# Tuning a minibinder against a DUF7793 domain-containing protein

A phenylalanine sits at the middle of this site on the DUF7793 domain-containing protein, with a nonpolar helical patch on one side and two arginines on the other. An 82-residue minibinder lays two helices across it. All structures and outcomes here come from computation rather than measurement, so real binding may differ.

Target sequence: MSETTVAPGPAPDLPLPPAGGGLPAPAVTLTVLPDLAVKAVLPRGADLDATGAAQLSEQLGELAGGRRVAVVLELTGVASVSRTARAAYAAIPSVSAWAFVGQSPVDRLLAHFLLGGEFSLVPAQYFTSDAEALDWLRRLDNVH

Starting binder: SVQDELDDAFKEVIAQLGEMLKAAKTEEGEQIVEDTLEEVKELIDEYYEVVAGPEIDDDKIEEILERLEKVAAKGKAKALAQ

Co-folded model of the target and the binder:
Amino acid sequence: MSETTVAPGPAPDLPLPPAGGGLPAPAVTLTVLPDLAVKAVLPRGADLDATGAAQLSEQLGELAGGRRVAVVLELTGVASVSRTARAAYAAIPSVSAWAFVGQSPVDRLLAHFLLGGEFSLVPAQYFTSDAEALDWLRRLDNVH
Amino acid sequence: SVQDELDDAFKEVIAQLGEMLKAAKTEEGEQIVEDTLEEVKELIDEYYEVVAGPEIDDDKIEEILERLEKVAAKGKAKALAQ
């Protein structure tokens, strides 16, 4: 990450794959957001699946340096979520909170599936904008 | 398992509804898809109630699967009639 973390990475905040010569083809792309949150985006039409969860877990582990980070996951363009994918994402250890962001009624339904029952031990919620998600994450930081 | 079959059916139906929503050209077509999405949401709620119990009742999972298939078929038929 060019300007925001200890580990130097490729410079731009555009949706580029991570540099480093040898990462698997990206199932998830990360961008650092203000206030140490991370935006996660999947390829358009992709499914949430165990491969994407494993890639996200690895990248967050490197980025967080042993701490936990809040993740804003973009649902726009995601085609499906399964029970297995839900479990894999919920198990990622480097996450302090999940904000799922979507635009369409389909995105809301995907979020409903993800969040149903007990998705995760950490806070998780659905929003219709990154701004609302970030406001919520700031409030979590202010509530002990 | 019947739970895996329902999981696959939710995936397929949600993907189909997503394509139908993108293809809708009128407010009436969009409303049909949105109504269908709301019916699917209710089935997801019922699914989570069933799996929260101490023992998962496969017969109830099968009922939800059958209803999901009917909901999807009804939504598709209504959208085609537009």

Each mutant is compared with the parent sequence, the best design so far. Edits are always in the binder.

## The arginine edge and the nonpolar patch

D7N removes the charge from a helix 1 aspartate that touches target S82 and R83 and hydrogen-bonds to the R83 backbone. The mutant is predicted to bind far worse. No reliable pose emerges, which suggests that negative charge matters beside the target's arginines.

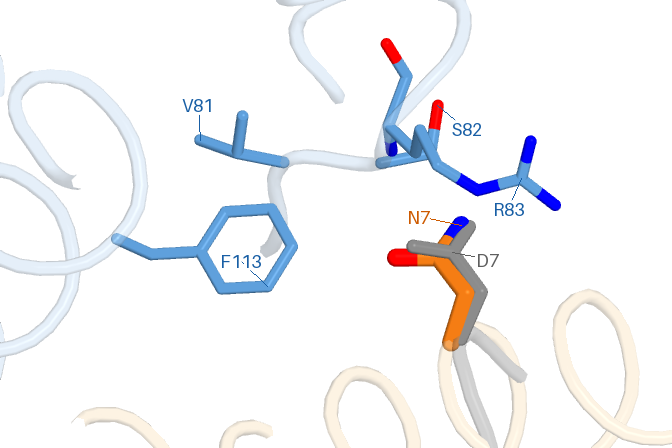
D7N is overlaid on the parent's pose near target V81, S82, R83 and F113, with the old side chain gray, the new one orange and target residues blue. Each close-up shows one of several predicted models, with close polar atoms joined by dashes; the text follows the consensus of the predictions, so the two can differ.

L37V shortens a helix 2 leucine resting on target P105, V106 and L109. Predicted affinity rises, and the edit is kept. Valine holds the same partners, while binder I14 reaches target F113 and binder L21 moves from target P105 to V106. The smaller side chain may let the helices settle more comfortably.

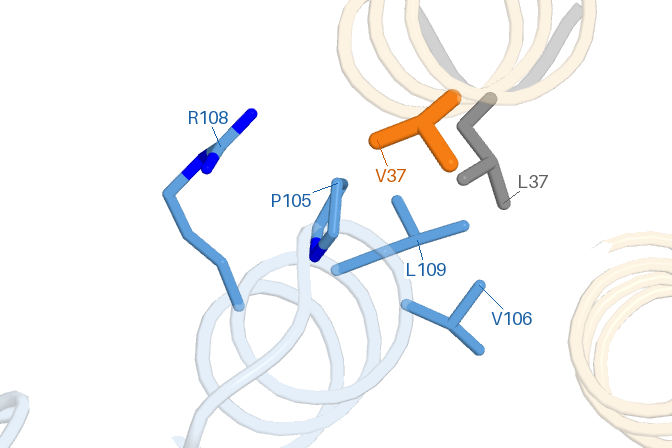
L37V is shown with target P105, V106, R108 and L109.

The next mutant combines I14A, I44E and Y47G. I14, on helix 1, touches target L109, L110 and F113. On helix 2, I44 meets target L109, H112 and F113, and Y47 grazes R83 and F113. The edits are expected to reduce affinity sharply. The binder adopts a different pose, with A14 touching only target L109 and E44 hydrogen-bonding to target S104 and the V106 backbone, near the like-charged D107. Lost nonpolar packing is a likely cause, though no single edit can be blamed.

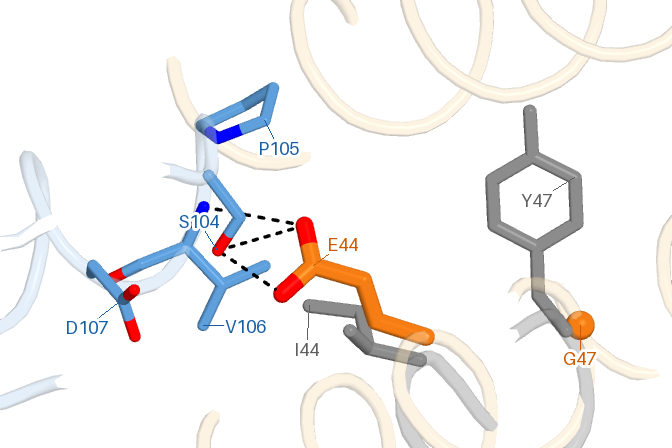
I44E and Y47G appear with target S104, P105, V106 and D107, the parent overlaid on the new pose.

G18A and E19K on helix 1 come with V40I on helix 2. G18 skims target V106, E19 has no lasting partner, and V40 lies against target L109. This mutant is predicted to bind better and becomes the parent sequence. The edited positions keep their contacts. Among shifts elsewhere, binder F10 gains target L109 and the binder's K41 backbone hydrogen-bonds to target H112. Isoleucine may fill the space by L109 better, but its contribution is not isolated.

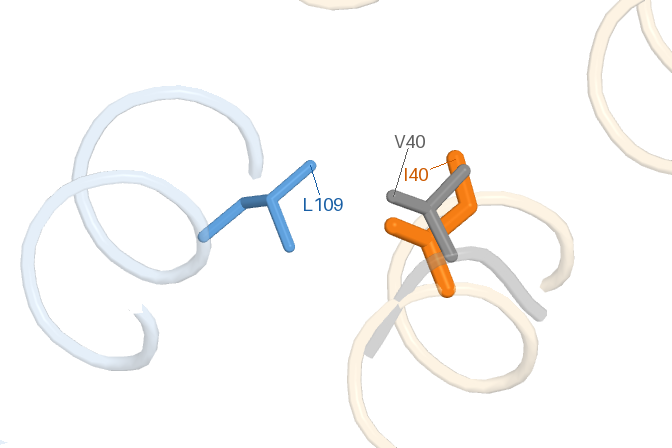
V40I is shown beside target L109.

## Around target R83 and F113

Q3Y, D7N and Y47Q all alter neighbors of target R83. Q3 hydrogen-bonds to it through the backbone, D7 now forms a salt bridge with it, and Y47 brushes it. Predicted affinity falls steeply, and the binder cannot be placed with confidence. D7N did the same alone, so the result says little about the other edits.

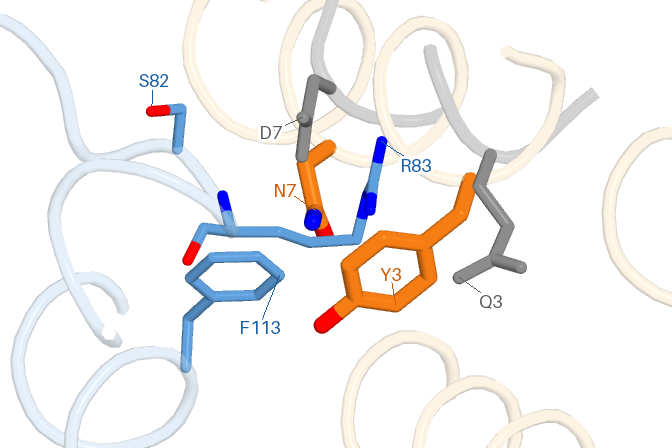
D7N and Q3Y are overlaid on the parent's pose near target S82, R83 and F113.

I44Y puts an aromatic ring where isoleucine meets target H112 and F113. It is predicted to weaken binding greatly. Tyrosine keeps both partners, but binder D4 loses its salt bridge to target R83, and binder D7 loses its hold on target S82 and the R83 backbone. The extra bulk probably disturbs the fit of the neighboring helix.

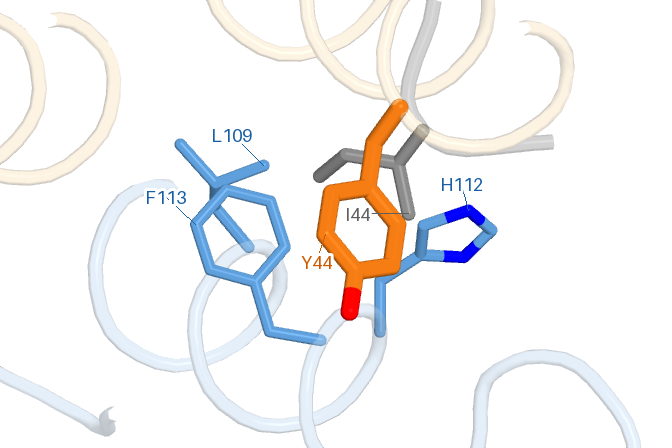
I44Y is shown with target L109, H112 and F113.

## Along helix 1

A18G removes a methyl group at the fringe of target V106. Predicted affinity is about the same, and the parent sequence stays. Glycine touches V106 just as lightly, so the methyl seems to add little, despite some contact shifts elsewhere.

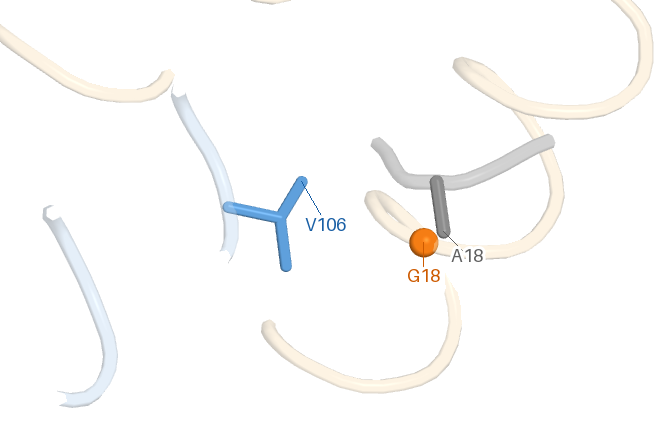
A18G is shown beside target V106.

K11L is now combined with A18G and K22R. K11 touches target S80 and forms a salt bridge with target D47, A18 grazes target V106, and K22 makes no consistent contact. The set is expected to enhance affinity, and all three edits carry forward. L11 nestles against target V81, S82, R83 and F113, while binder D7 trades its hydrogen bond to the target backbone for a salt bridge with target R86. G18 and R22 gain nothing. Leucine's broader packing is the likeliest explanation, although K11L is not tested alone.

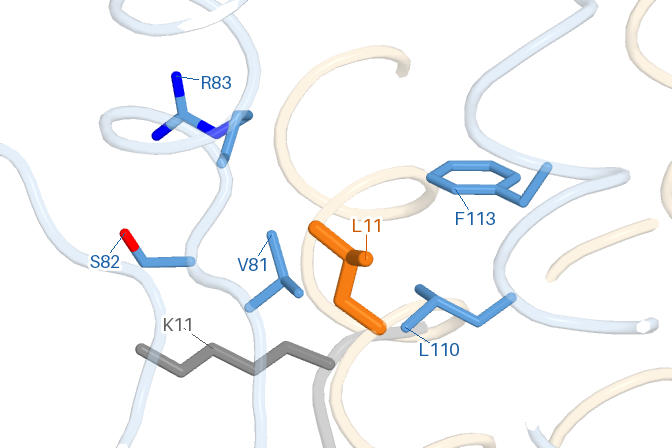
K11L appears with target V81, S82, R83, L110 and F113, the parent overlaid on the new pose.

L21I moves the branch point of a side chain lying on target V106. Binding is predicted to stay much the same, and leucine is retained. Isoleucine also reaches target P105, a reminder that an added contact need not bring a benefit.

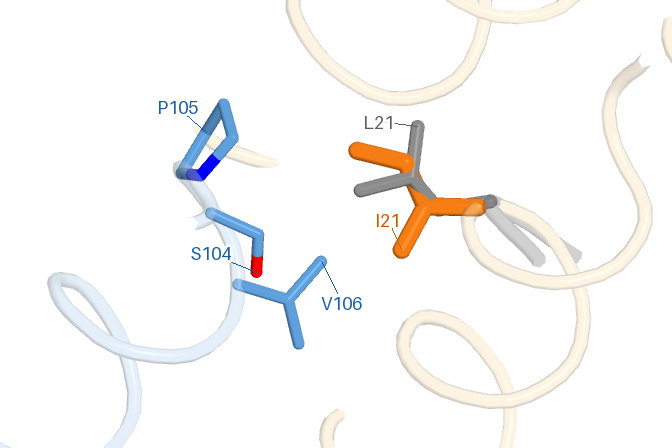
L21I is shown with target S104, P105 and V106.

## The face formed by both helices

G18Y, V37L and Y47L span the interface. G18 lies near target V106, V37 covers target P105, V106 and L109, and Y47 now leans on target F113. The mutant is predicted to bind much worse and has no trustworthy pose. Tyrosine may not fit where glycine sat, and V37L reverses an earlier gain, but these effects cannot be separated.

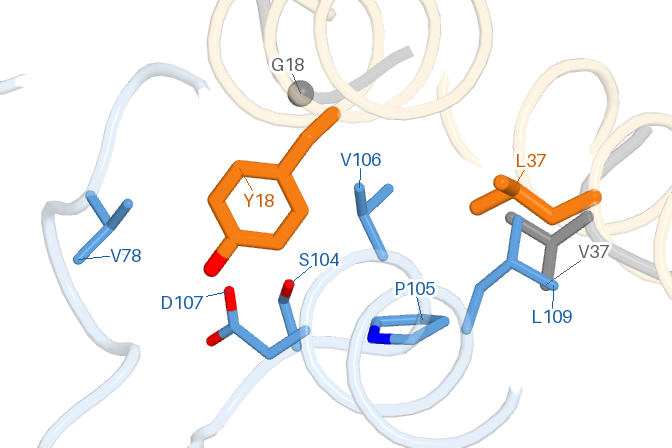
G18Y and V37L are overlaid on the parent's pose near target V78, S104, P105, V106, D107 and L109.

F10L, L21R and I44W replace, respectively, a ring touching target F113, a leucine on V106, and the isoleucine spanning L109, H112 and F113. Together they are expected to hurt badly. The pose shifts, and although L10 and R21 keep their partners, W44 touches only target H112. As with tyrosine, a large ring seems ill-suited to position 44.

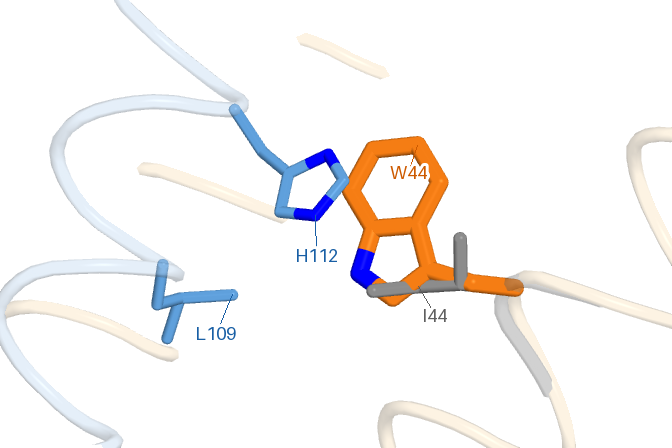
I44W appears with target L109 and H112, the parent overlaid on the new pose.

D4Y, I14Y and L17W place aromatic rings along helix 1. D4 pairs with target R83, I14 contacts target L109, L110 and F113, and L17 meets target V106. Predicted affinity drops sharply. There is no dependable pose to inspect, but crowding at the nonpolar patch and a lost salt bridge are plausible causes.

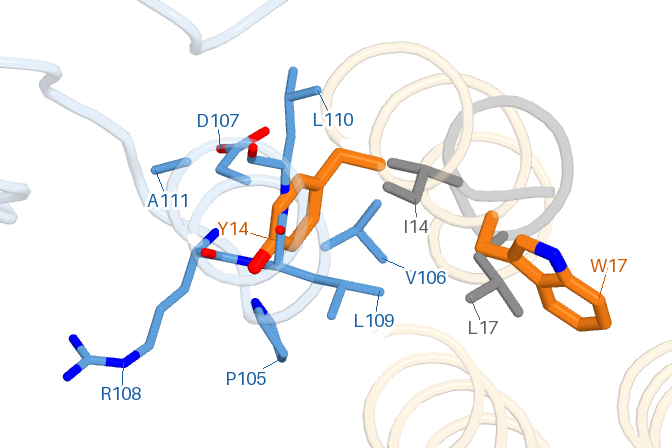
I14Y and L17W are overlaid on the parent's pose beside target P105 through A111.

D8T, F10S and E34V alter a salt bridge to target R83, a ring on target F113 and a helix 2 contact with target P105. The combination is predicted to weaken binding. T8 and V34 now only graze their partners, S10 still touches F113, and binder D7 loses its bridge to target R86. Poorer charge pairing and a smaller surface against F113 may both contribute.

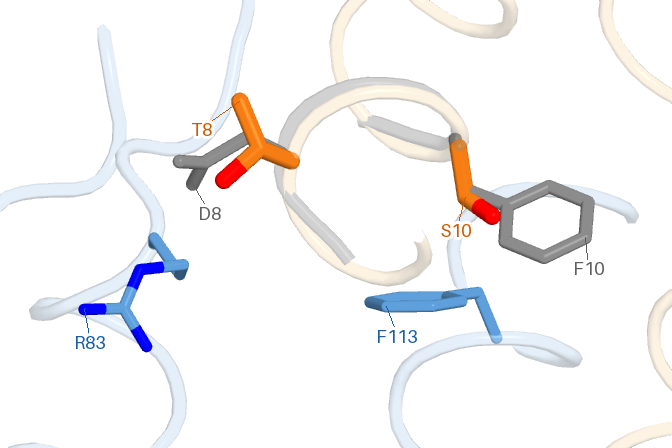
D8T and F10S are shown with target R83 and F113.

F10N, I14T and Y48G each shrink a neighbor of target F113. I14 also touches target L109 and L110. Y48, on helix 2, covers target G116 and G117 and hydrogen-bonds to target R86 and the F113 backbone. A large fall in affinity is predicted. N10 makes only glancing contact, T14 loses F113, and G48 has no stable partner. Uncovering the central phenylalanine probably explains much of the loss.

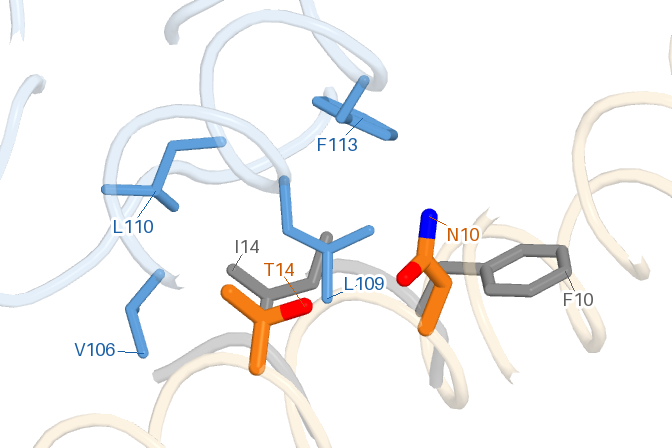
I14T and F10N are shown with target V106, L109, L110 and F113.

## The rim at target P105

E34H replaces the glutamate lying against target P105. Predicted affinity hardly moves, so the parent sequence stands. Histidine keeps that contact, suggesting that negative charge is dispensable here.

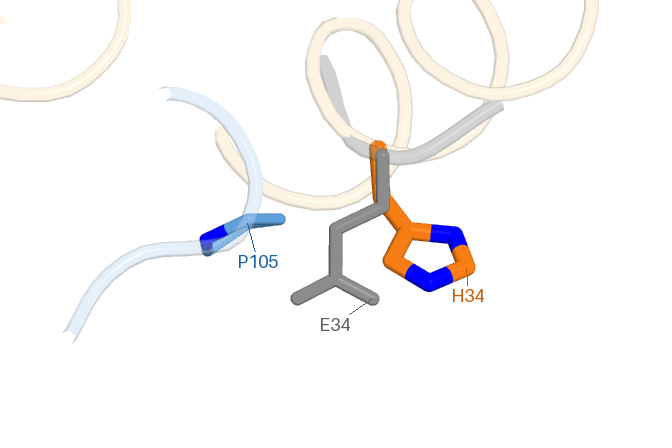
E34H is shown beside target P105.

E34M gives the same neighbor of target P105 a flexible, nonpolar side chain. It is expected neither to help nor to hurt, and is not kept. Methionine also rests on P105, so this position appears to accept varied chemistry.

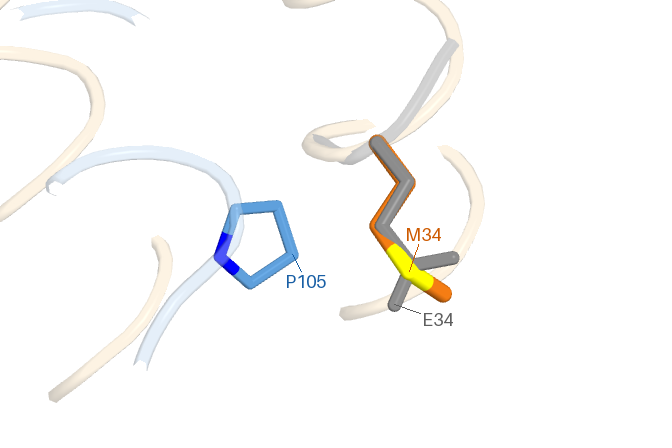
E34M is shown beside target P105.

## The flanks of target F113

F10Y, K41M and I44R change the ring on target F113, a helix 2 lysine on target H112, and the isoleucine touching both of these and L109. The mutant is predicted to bind worse. Y10 adds target L109 and M41 adds target R108 and L109, but R44 loses L109 and binder I14 loses target F113. A long, charged residue at position 44 is a reasonable suspect, given the other substitutions there.

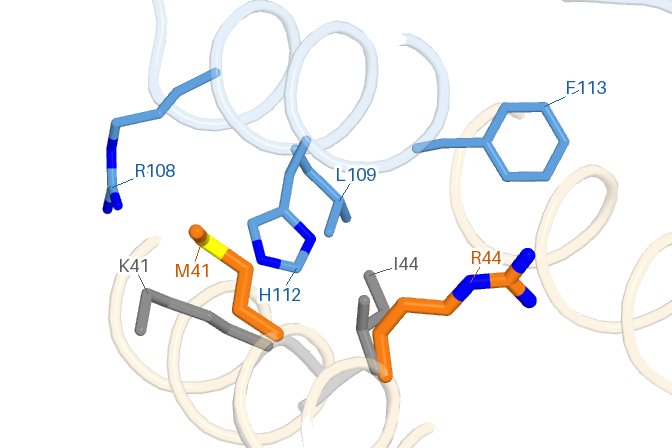
I44R and K41M are shown with target R108, L109, H112 and F113.

D7H, A15Q and L21V lie along helix 1. D7 touches target R83 and F113 and pairs with R86, while A15 and L21 meet target S80 and V106, respectively. These edits are expected to reduce affinity. Each new residue keeps the old packing, but H7 lacks the salt bridge, and binder D4 and L11 no longer rest on target R83. This again suggests a preference for an acid at position 7.

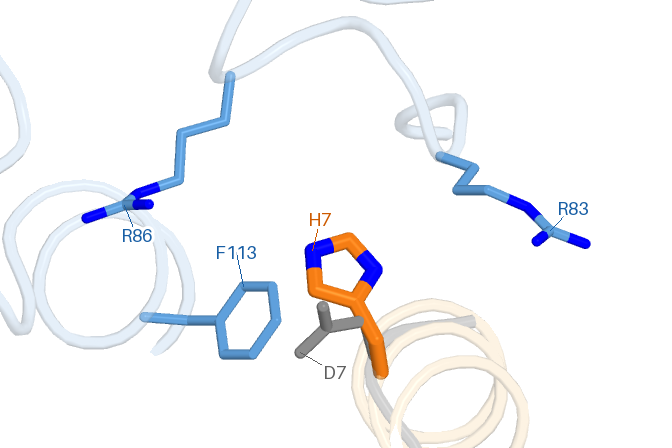
D7H is shown with target R83, R86 and F113.

## The whole interface

The best design is the mutant that added K11L, A18G and K22R, and it is predicted to bind far better than the start. With position 18 back to glycine, its net edits are K11L, E19K, K22R, L37V and V40I.

Final binder: SVQDELDDAFLEVIAQLGKMLRAAKTEEGEQIVEDTVEEIKELIDEYYEVVAGPEIDDDKIEEILERLEKVAAKGKAKALAQ

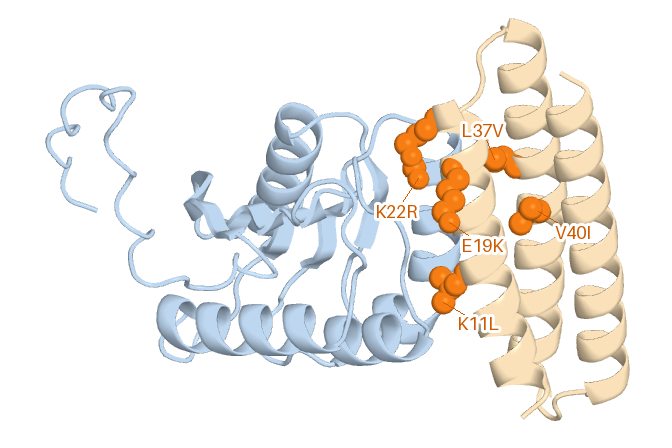
The final complex has the target in pale blue and the binder in pale orange, with side chains that differ from the start as orange spheres.

The predictions favor a binder with acids at one end of a compact nonpolar face. Binder D4 and D8 pair with target R83, and binder D7, the best supported of these acids, pairs with target R86. Binder L11, I14, V37, I40 and I44 supply moderately sized aliphatic side chains for the target surface from P105 to F113. The rings of binder F10, Y47 and Y48 help enclose target F113, although they are only tested in combination with other edits.

There is latitude at binder position 34, between leucine and isoleucine at 21, and between glycine and alanine at 18. The predictions argue against neutralizing D7, restoring leucine at 37 or placing a large ring at 44. Less directly, they also disfavor charge at 44, bulky rings at 14, 17 or 18, and small or polar replacements for the nonpolar side chains around target F113.